User: How does a binder grip a patch of exposed beta strands that offers threonines, long positive side chains and bare backbone groups? The target is profilin from Entamoeba invadens, and the binder is a 65-residue minibinder.

Target: MSWDGYTASMIGAGKGHGGIILATNGAIMSQVGLTIQQAEATTIANAIMSGNIADFQSKGLHIGGVKYTVTRADKDEGTVFGKAGAAGVSIYKGIKVILIGYFKDASVSAGQNSDAVYKLKDYMGQSGY

Starting binder: GLSPEVIERWRAVAGRGPDPEELIEFLLKNIRAAANDPDADPADSRETIANLLDALEEVLAFLAQ

Here is the predicted structure of the unmutated complex.
């Protein structure tokens, strides 16, 4: 399965409108339905992998030039949720990847998007990712 | 605390994370921080606070049912 194939599992009715898969060093393995700039990806990967996600509280998350306010975080799990108006993102840490789900409006709830990303994290984790 | 059934239903609405009381504390702390940051651009502060209030509204709506 290609990287974009994995990303597609986070997209659809009741799931989300886009997704991103990063390597733990910040390399962009896939981006579907939204874009991320390399500097943004590196910043996210460093914070998630180090557990220093408190900086996101003061500076926000930046993805595709859009600032998301951190509304929930769990540094031990490497989990971060952000909002930008009706849009939002769900970030989960895998073994070798960082998974980002995206929803653009209220047609997908934060819980639905989070669940879709968590399921992909769990699935990829079974193969060591 | 809240029952396992309520926590499970909270998760379905809001995803994994802290229970509603811990989340409220987190959100209020960050609203206060955003409101009191002397170096922040006021427009950025207003947007940050609006996003945090939206999230707070969601957890309060859950607790009200």
């Amino acid at each position: 399965m290609s990287w974009d194939g994995y990303t597609a599992s986070m997209i659809g009715a009741g799931k989300g409108h886009g997704g991103i898969i990063l390597a733990t060093n910040g390399a962009i393995m896939s981006q579907v339905g939204l874009t991320i700039q390399q500097a943004e990806a590196t910043t996210i990967a460093n914070a998630i992998m180090s557990g220093n996600i408190a900086d996101f509280q003061s500076k926000g998350l930046h993805i595709g030039g859009v600032k998301y306010t951190v509304t929930r975080a769990d540094k031990d799990e490497g989990t971060v949720f952000g909002k930008a108006g009706a849009a939002g993102v769900s970030i989960y840490k895998g073994i070798k990847v960082i998974l980002i789900g995206y929803f653009k409006d209220a047609s997908v709830s934060a819980g639905q998007n989070s669940d879709a990303v968590y399921k992909l994290k769990d699935y990829m984790g079974q193969s060591g990712y | 605390g809240l029952s396992p059934e309520v926590i499970e239903r909270w998760r379905a609405v809001a995803g994994r994370g802290p229970d509603p009381e811990e989340l409220i504390e987190f959100l209020l702390k960050n609203i206060r921080a955003a409101a009191n940051d002397p170096d922040a651009d006021p427009a950025d502060s207003r947007e940050t606070i609006a996003n945090l209030l939206d999230a707070l509204e969601e957890v309060l709506a859950f607790l009200a049912q």

Model: It has to cover the nonpolar parts while finding partners for polar groups that lose their water. Every structure and binding effect discussed here is computed, not measured.

At the start, the end of binder helix 1 and the following loop offer backbone hydrogen bonds to target R72 and G111. Helix 2 lies against target Q57, T71 and R72, and helix 3 meets target T69, T71, K83 and G85.

User: What happens with binder mutations L23->H in helix 2 and N51->L in helix 3?

Model: This candidate is predicted to bind far more weakly, and has no reliable pose. Binder L23 originally rests on target R72, while N51 hydrogen-bonds to target T69 and the backbone of K83 and G85. Leucine's side chain cannot make those bonds, though either mutation could be responsible.

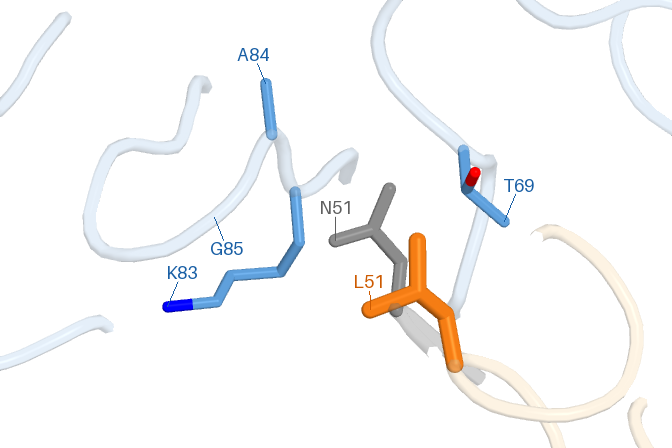
Binder N51->L, old side chain gray and new orange, with target T69, K83 and G85 in blue. Dashes in these pictures mark polar contacts in a single prediction; only those that persist from model to model count as bonds in the text.

User: And L23->N with N30->Q, both in helix 2?

Model: The pair is predicted to improve binding greatly and becomes the incumbent, the design that subsequent mutations build on. Binder N23 keeps leucine's contact with target R72 and adds a hydrogen bond to the T71 backbone. Binder Q30 bonds to the backbone of target Q57, which the shorter asparagine only grazes. Binder W10 and P18 also gain contacts with R72. Pairing amides with exposed backbone plausibly helps, but neither mutation is isolated.

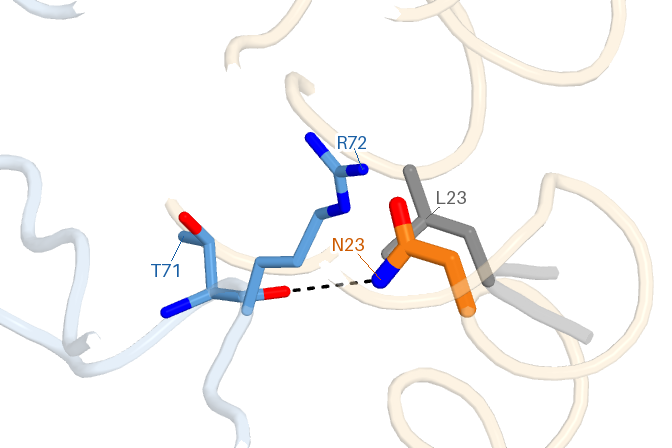
Binder L23->N beside target T71 and R72.

User: What about F26->L in helix 2 and T48->Y in helix 3?

Model: Predicted binding is much worse, with no dependable placement. Binder F26 spans target Q57, V70, T71 and R72, whereas T48 only brushes target K67 and T69. Leucine may cover too little, or tyrosine may crowd the interface.

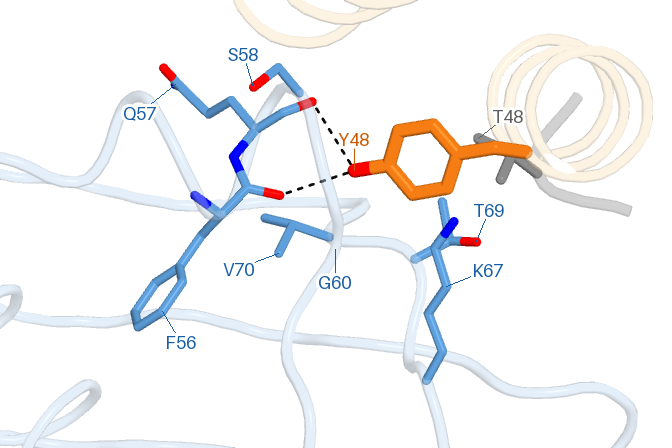
Binder T48->Y with target Q57, K67, T69 and neighbours.

User: G15->L in the loop, with N51->H?

Model: These are predicted to impair binding severely, leaving the pose uncertain. The incumbent's G15 backbone bonds to target R72, and leucine may distort that loop. Histidine may also fit asparagine's polar contacts poorly.

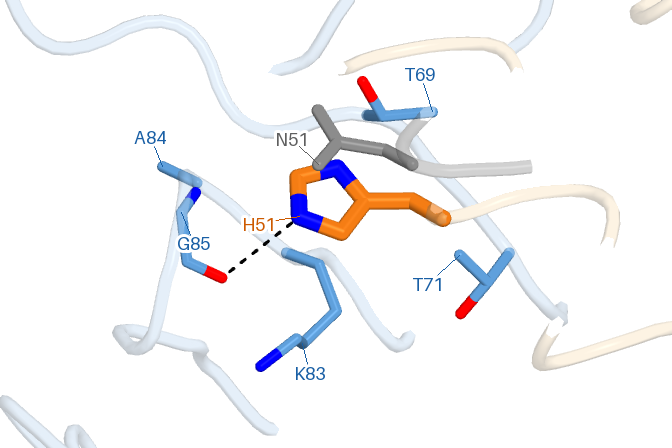
Binder N51->H near target T69, K83 and G85.

User: How about G15->P and T48->V?

Model: The candidate is predicted to bind far worse. Binder P15 trades glycine's bond to target R72 for contact with Y118, and backbone bonds to target G111 and Y92 disappear. Binder V48 remains peripheral, like threonine, so a reshaped loop seems the likelier cause.

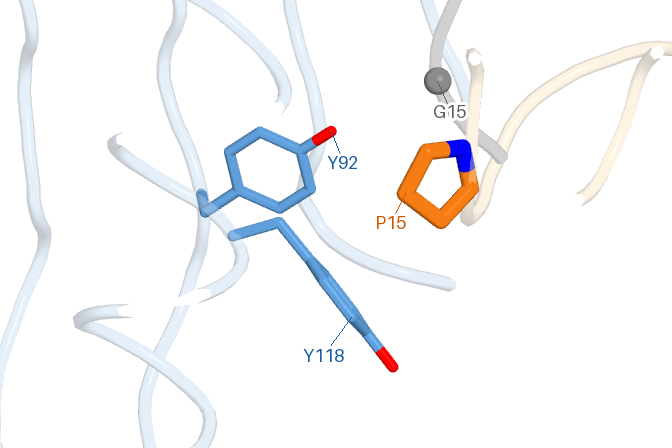
Binder G15->P near target Y92 and Y118, with the old binder overlaid on the new pose.

User: Suppose V13->F in helix 1 joins G15->P, P18->M in the loop, and T48->I?

Model: Much weaker binding is predicted. Binder F13 loses valine's backbone bond to target G111, and P15 lies against target S114 and D115. Binder M18 still touches target R72, but positions 14, 15 and 18 stop hydrogen-bonding to it, while I48 stays marginal. Packing apparently cannot replace those bonds.

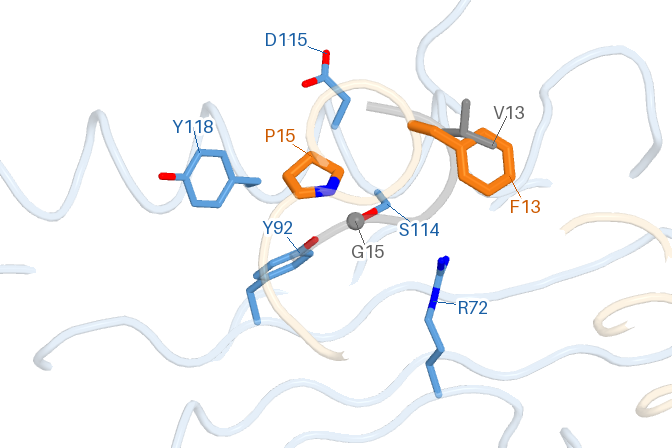
Binder G15->P and V13->F with target R72, S114 and D115, the old binder overlaid on the new pose.

User: What of W10->Y and V13->N in helix 1, G17->D in the loop, and N51->Q?

Model: Together they are predicted to bind far more weakly. Binder D17 swaps a backbone bond to target R72 for a salt bridge, Y10 largely loses tryptophan's contact with that arginine, and N13 retains the bond to target G111. Binder Q51 touches target T69 without asparagine's hydrogen bonds. The added charge pairing seems insufficient to offset the losses.

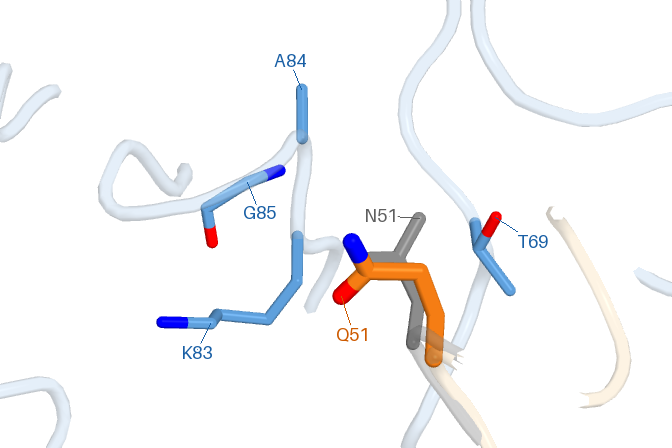
Binder N51->Q beside target T69, K83 and G85.

User: And V13->K with N51->D?

Model: This pair is predicted to bind more tightly and is carried forward. Binder K13 keeps the backbone bond to target G111, D51 preserves the bonds to target T69 and G85, and binder T48 gains one to target K67. Aspartate is about asparagine's size, and its charge may suit nearby target K83, though the credit cannot be divided.

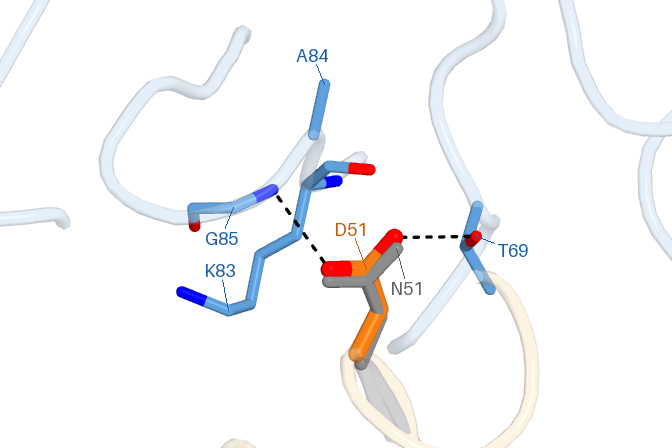
Binder N51->D beside target T69, K83 and G85.

User: What follows from G15->K and D51->E?

Model: They are predicted to impair binding sharply, and no trustworthy pose emerges. Lysine may disturb the loop's backbone bond to target R72. Glutamate keeps the charge but may be too long for aspartate's bonds to target T69 and G85.

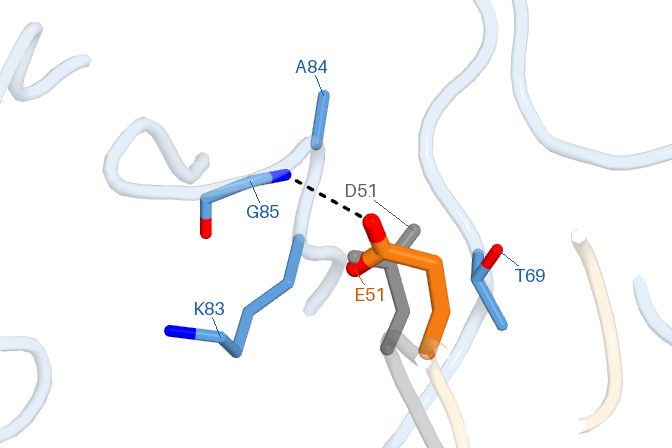
Binder D51->E with target T69, K83 and G85.

User: G15->P with P18->M?

Model: Predicted binding is far worse. Both positions lose their backbone bonds to target R72, as do binder A14 and G17. Binder P15 merely skims target Y92, and M18 retains packing against target A73. The loop seems to work as a unit, with changes spreading to neighbours.

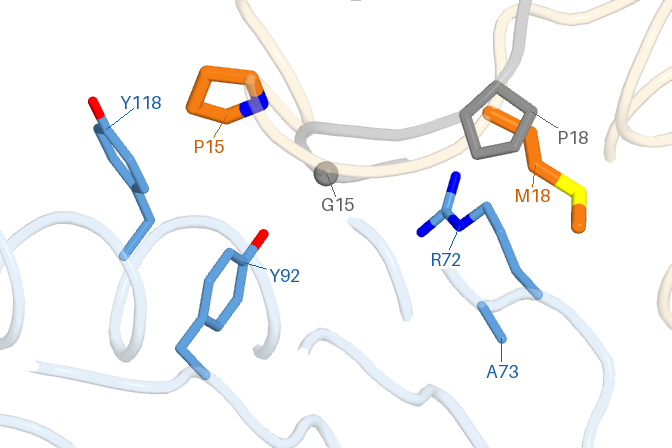
Binder G15->P and P18->M with target R72, A73 and Y92, the old binder overlaid on the new pose.

User: How does G15->Q fare with L52->N in helix 3?

Model: It is predicted to bind much more weakly, without a credible pose. Besides risking glycine's bond to target R72, it replaces a leucine lying against target T69 with a polar group that may be costly to bury.

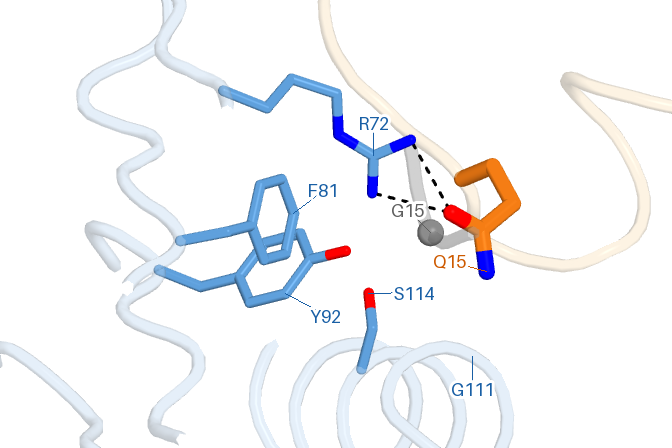
Binder G15->Q among target R72, F81, Y92 and G111.

User: Consider V6->T and A14->F in helix 1, Q30->N, and A55->S in helix 3.

Model: This candidate is predicted to bind better and becomes the incumbent. Binder position 6 still has no steady target contact, and F14 keeps alanine's backbone bond to target R72. Binder N30 packs against target Q57 instead of hydrogen-bonding, while S55 stays against target T71. Binder F26 gains packing with target R72 and A73, and binder L52 with T71. Closer seating may explain the gain, but no single mutation accounts for it clearly.

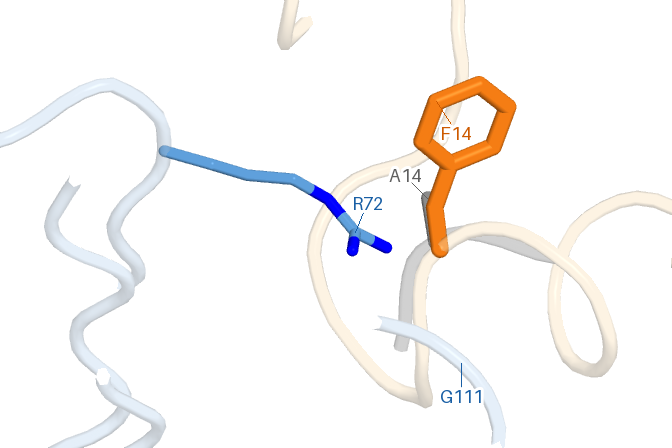
Binder A14->F near target R72 and G111.

User: What about K13->H and D51->N?

Model: The prediction is much weaker binding. Binder H13 still bonds to target G111, and N51 to target T69 and G85. Binder T48 loses its bond to target K67, while binder E58 gains a salt bridge to target K83. These contacts do not explain so large a drop.

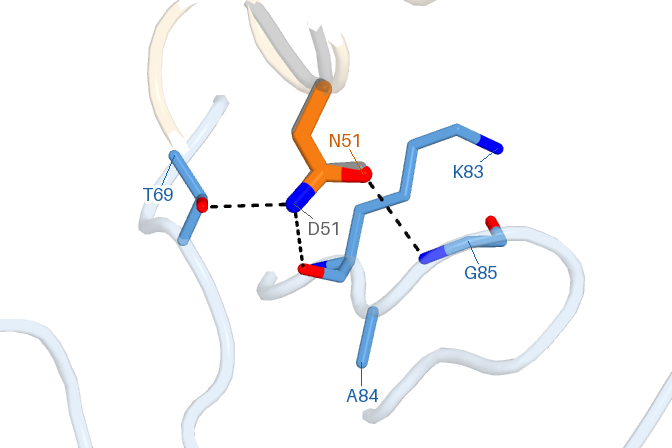
Binder D51->N beside target T69, K83 and G85.

User: And W10->Q, F14->L, G15->Q and F26->V?

Model: They are predicted to impair binding heavily, with the pose unresolved. All the replaced residues contact target R72 in the incumbent, through ring packing or backbone bonds, so its surroundings may be dismantled. Valine is also unlikely to match phenylalanine's reach.

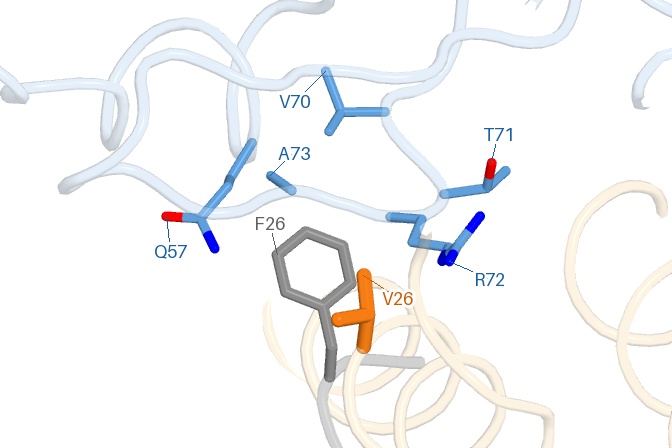
Binder F26->V with target Q57, T71 and R72, the variant overlaid on the earlier design's pose.

User: What if D51->N comes with D54->E, also in helix 3?

Model: Predicted binding is essentially unchanged, so the incumbent stays. Binder N51 keeps aspartate's contacts, and E54 adds a salt bridge to its packing against target K83, while binder T48 loses its bond to target K67. Gain and loss may cancel.

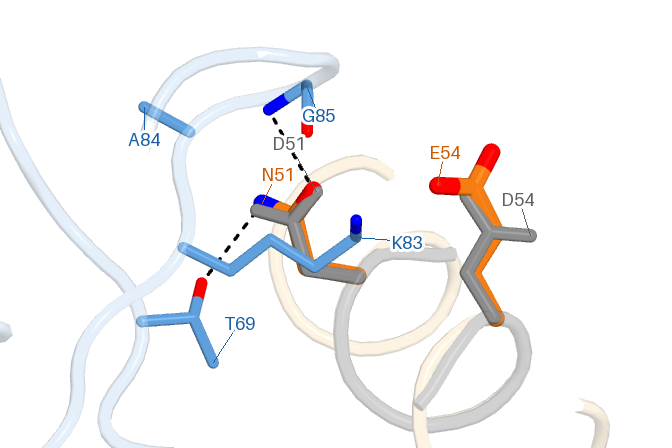
Binder D51->N and D54->E with target T69, K83 and G85.

User: How about F14->Y with D51->P, L52->K and E58->R in helix 3?

Model: This candidate is predicted to bind worse. Binder Y14 keeps the backbone bond to target R72, but P51 loses the bonds to target T69 and G85, and R58 gives up a faint contact with target K83. Binder K52 bonds to the target backbone at Q57 and V70, perhaps compensating in part.

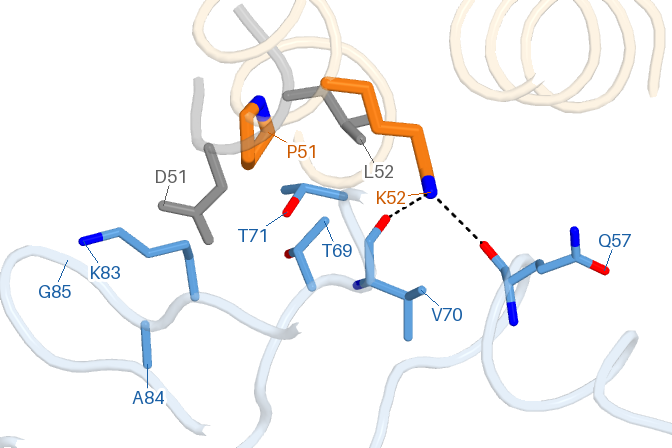
Binder D51->P and L52->K with target Q57, T69, V70 and K83.

User: And F14->E with G15->Y?

Model: Binding is predicted to be far weaker. Binder E14 bonds to target S109 and Y15 leans on target R72, but backbone bonds to that arginine vanish at binder positions 14, 15, 17 and 18. The new contacts appear to be poor substitutes.

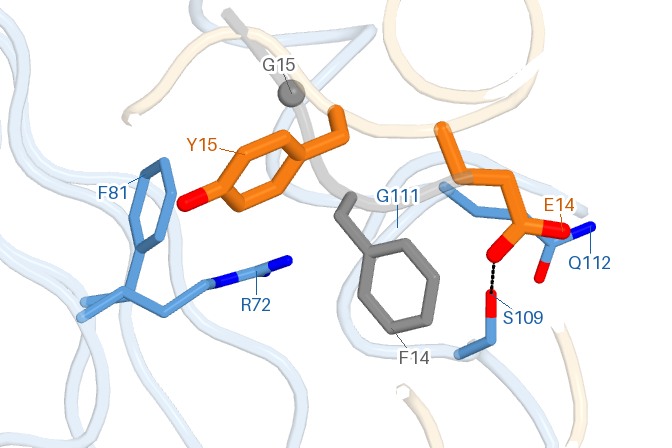
Binder F14->E and G15->Y with target R72, S109 and G111, the old binder overlaid on the new pose.

User: Which design comes out best, and what does this target want?

Model: The best carries V6->T, V13->K, A14->F, L23->N, N51->D and A55->S, with position 30 back to asparagine. It is predicted to bind far more tightly than the start, with a confidently modelled interface.

Final binder: GLSPETIERWRAKFGRGPDPEENIEFLLKNIRAAANDPDADPADSRETIADLLDSLEEVLAFLAQ

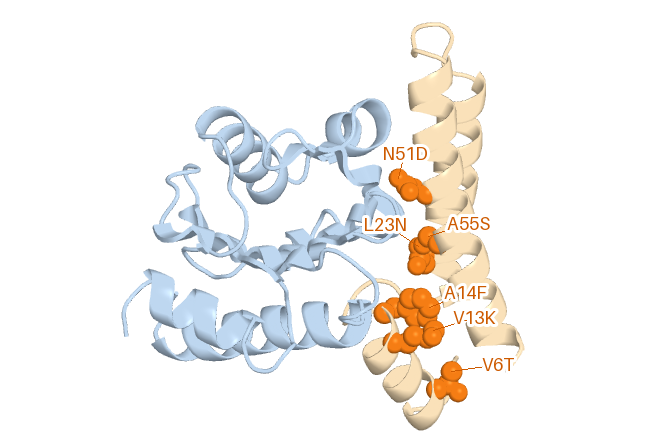
The final complex, target pale blue and binder pale orange, with side chains that differ from the start as orange spheres.

The predictions favor a binder whose backbone at positions 14, 15, 17 and 18 cradles target R72, flanked by backbone bonds from binder 13 and 16 to target G111 and Y92. They favor keeping binder G15, G17 and P18, with aromatic W10 and F26 against that arginine and L27 and L52 against target T71.

Short polar side chains complete the favored interface: binder N23 for the target T71 backbone, and aspartate, or in some settings asparagine, at binder 51 for target T69 and G85. The predictions argue against longer or nonpolar residues at 51, a smaller residue at 26, and especially replacing G15, although each of those changes appears only alongside other mutations.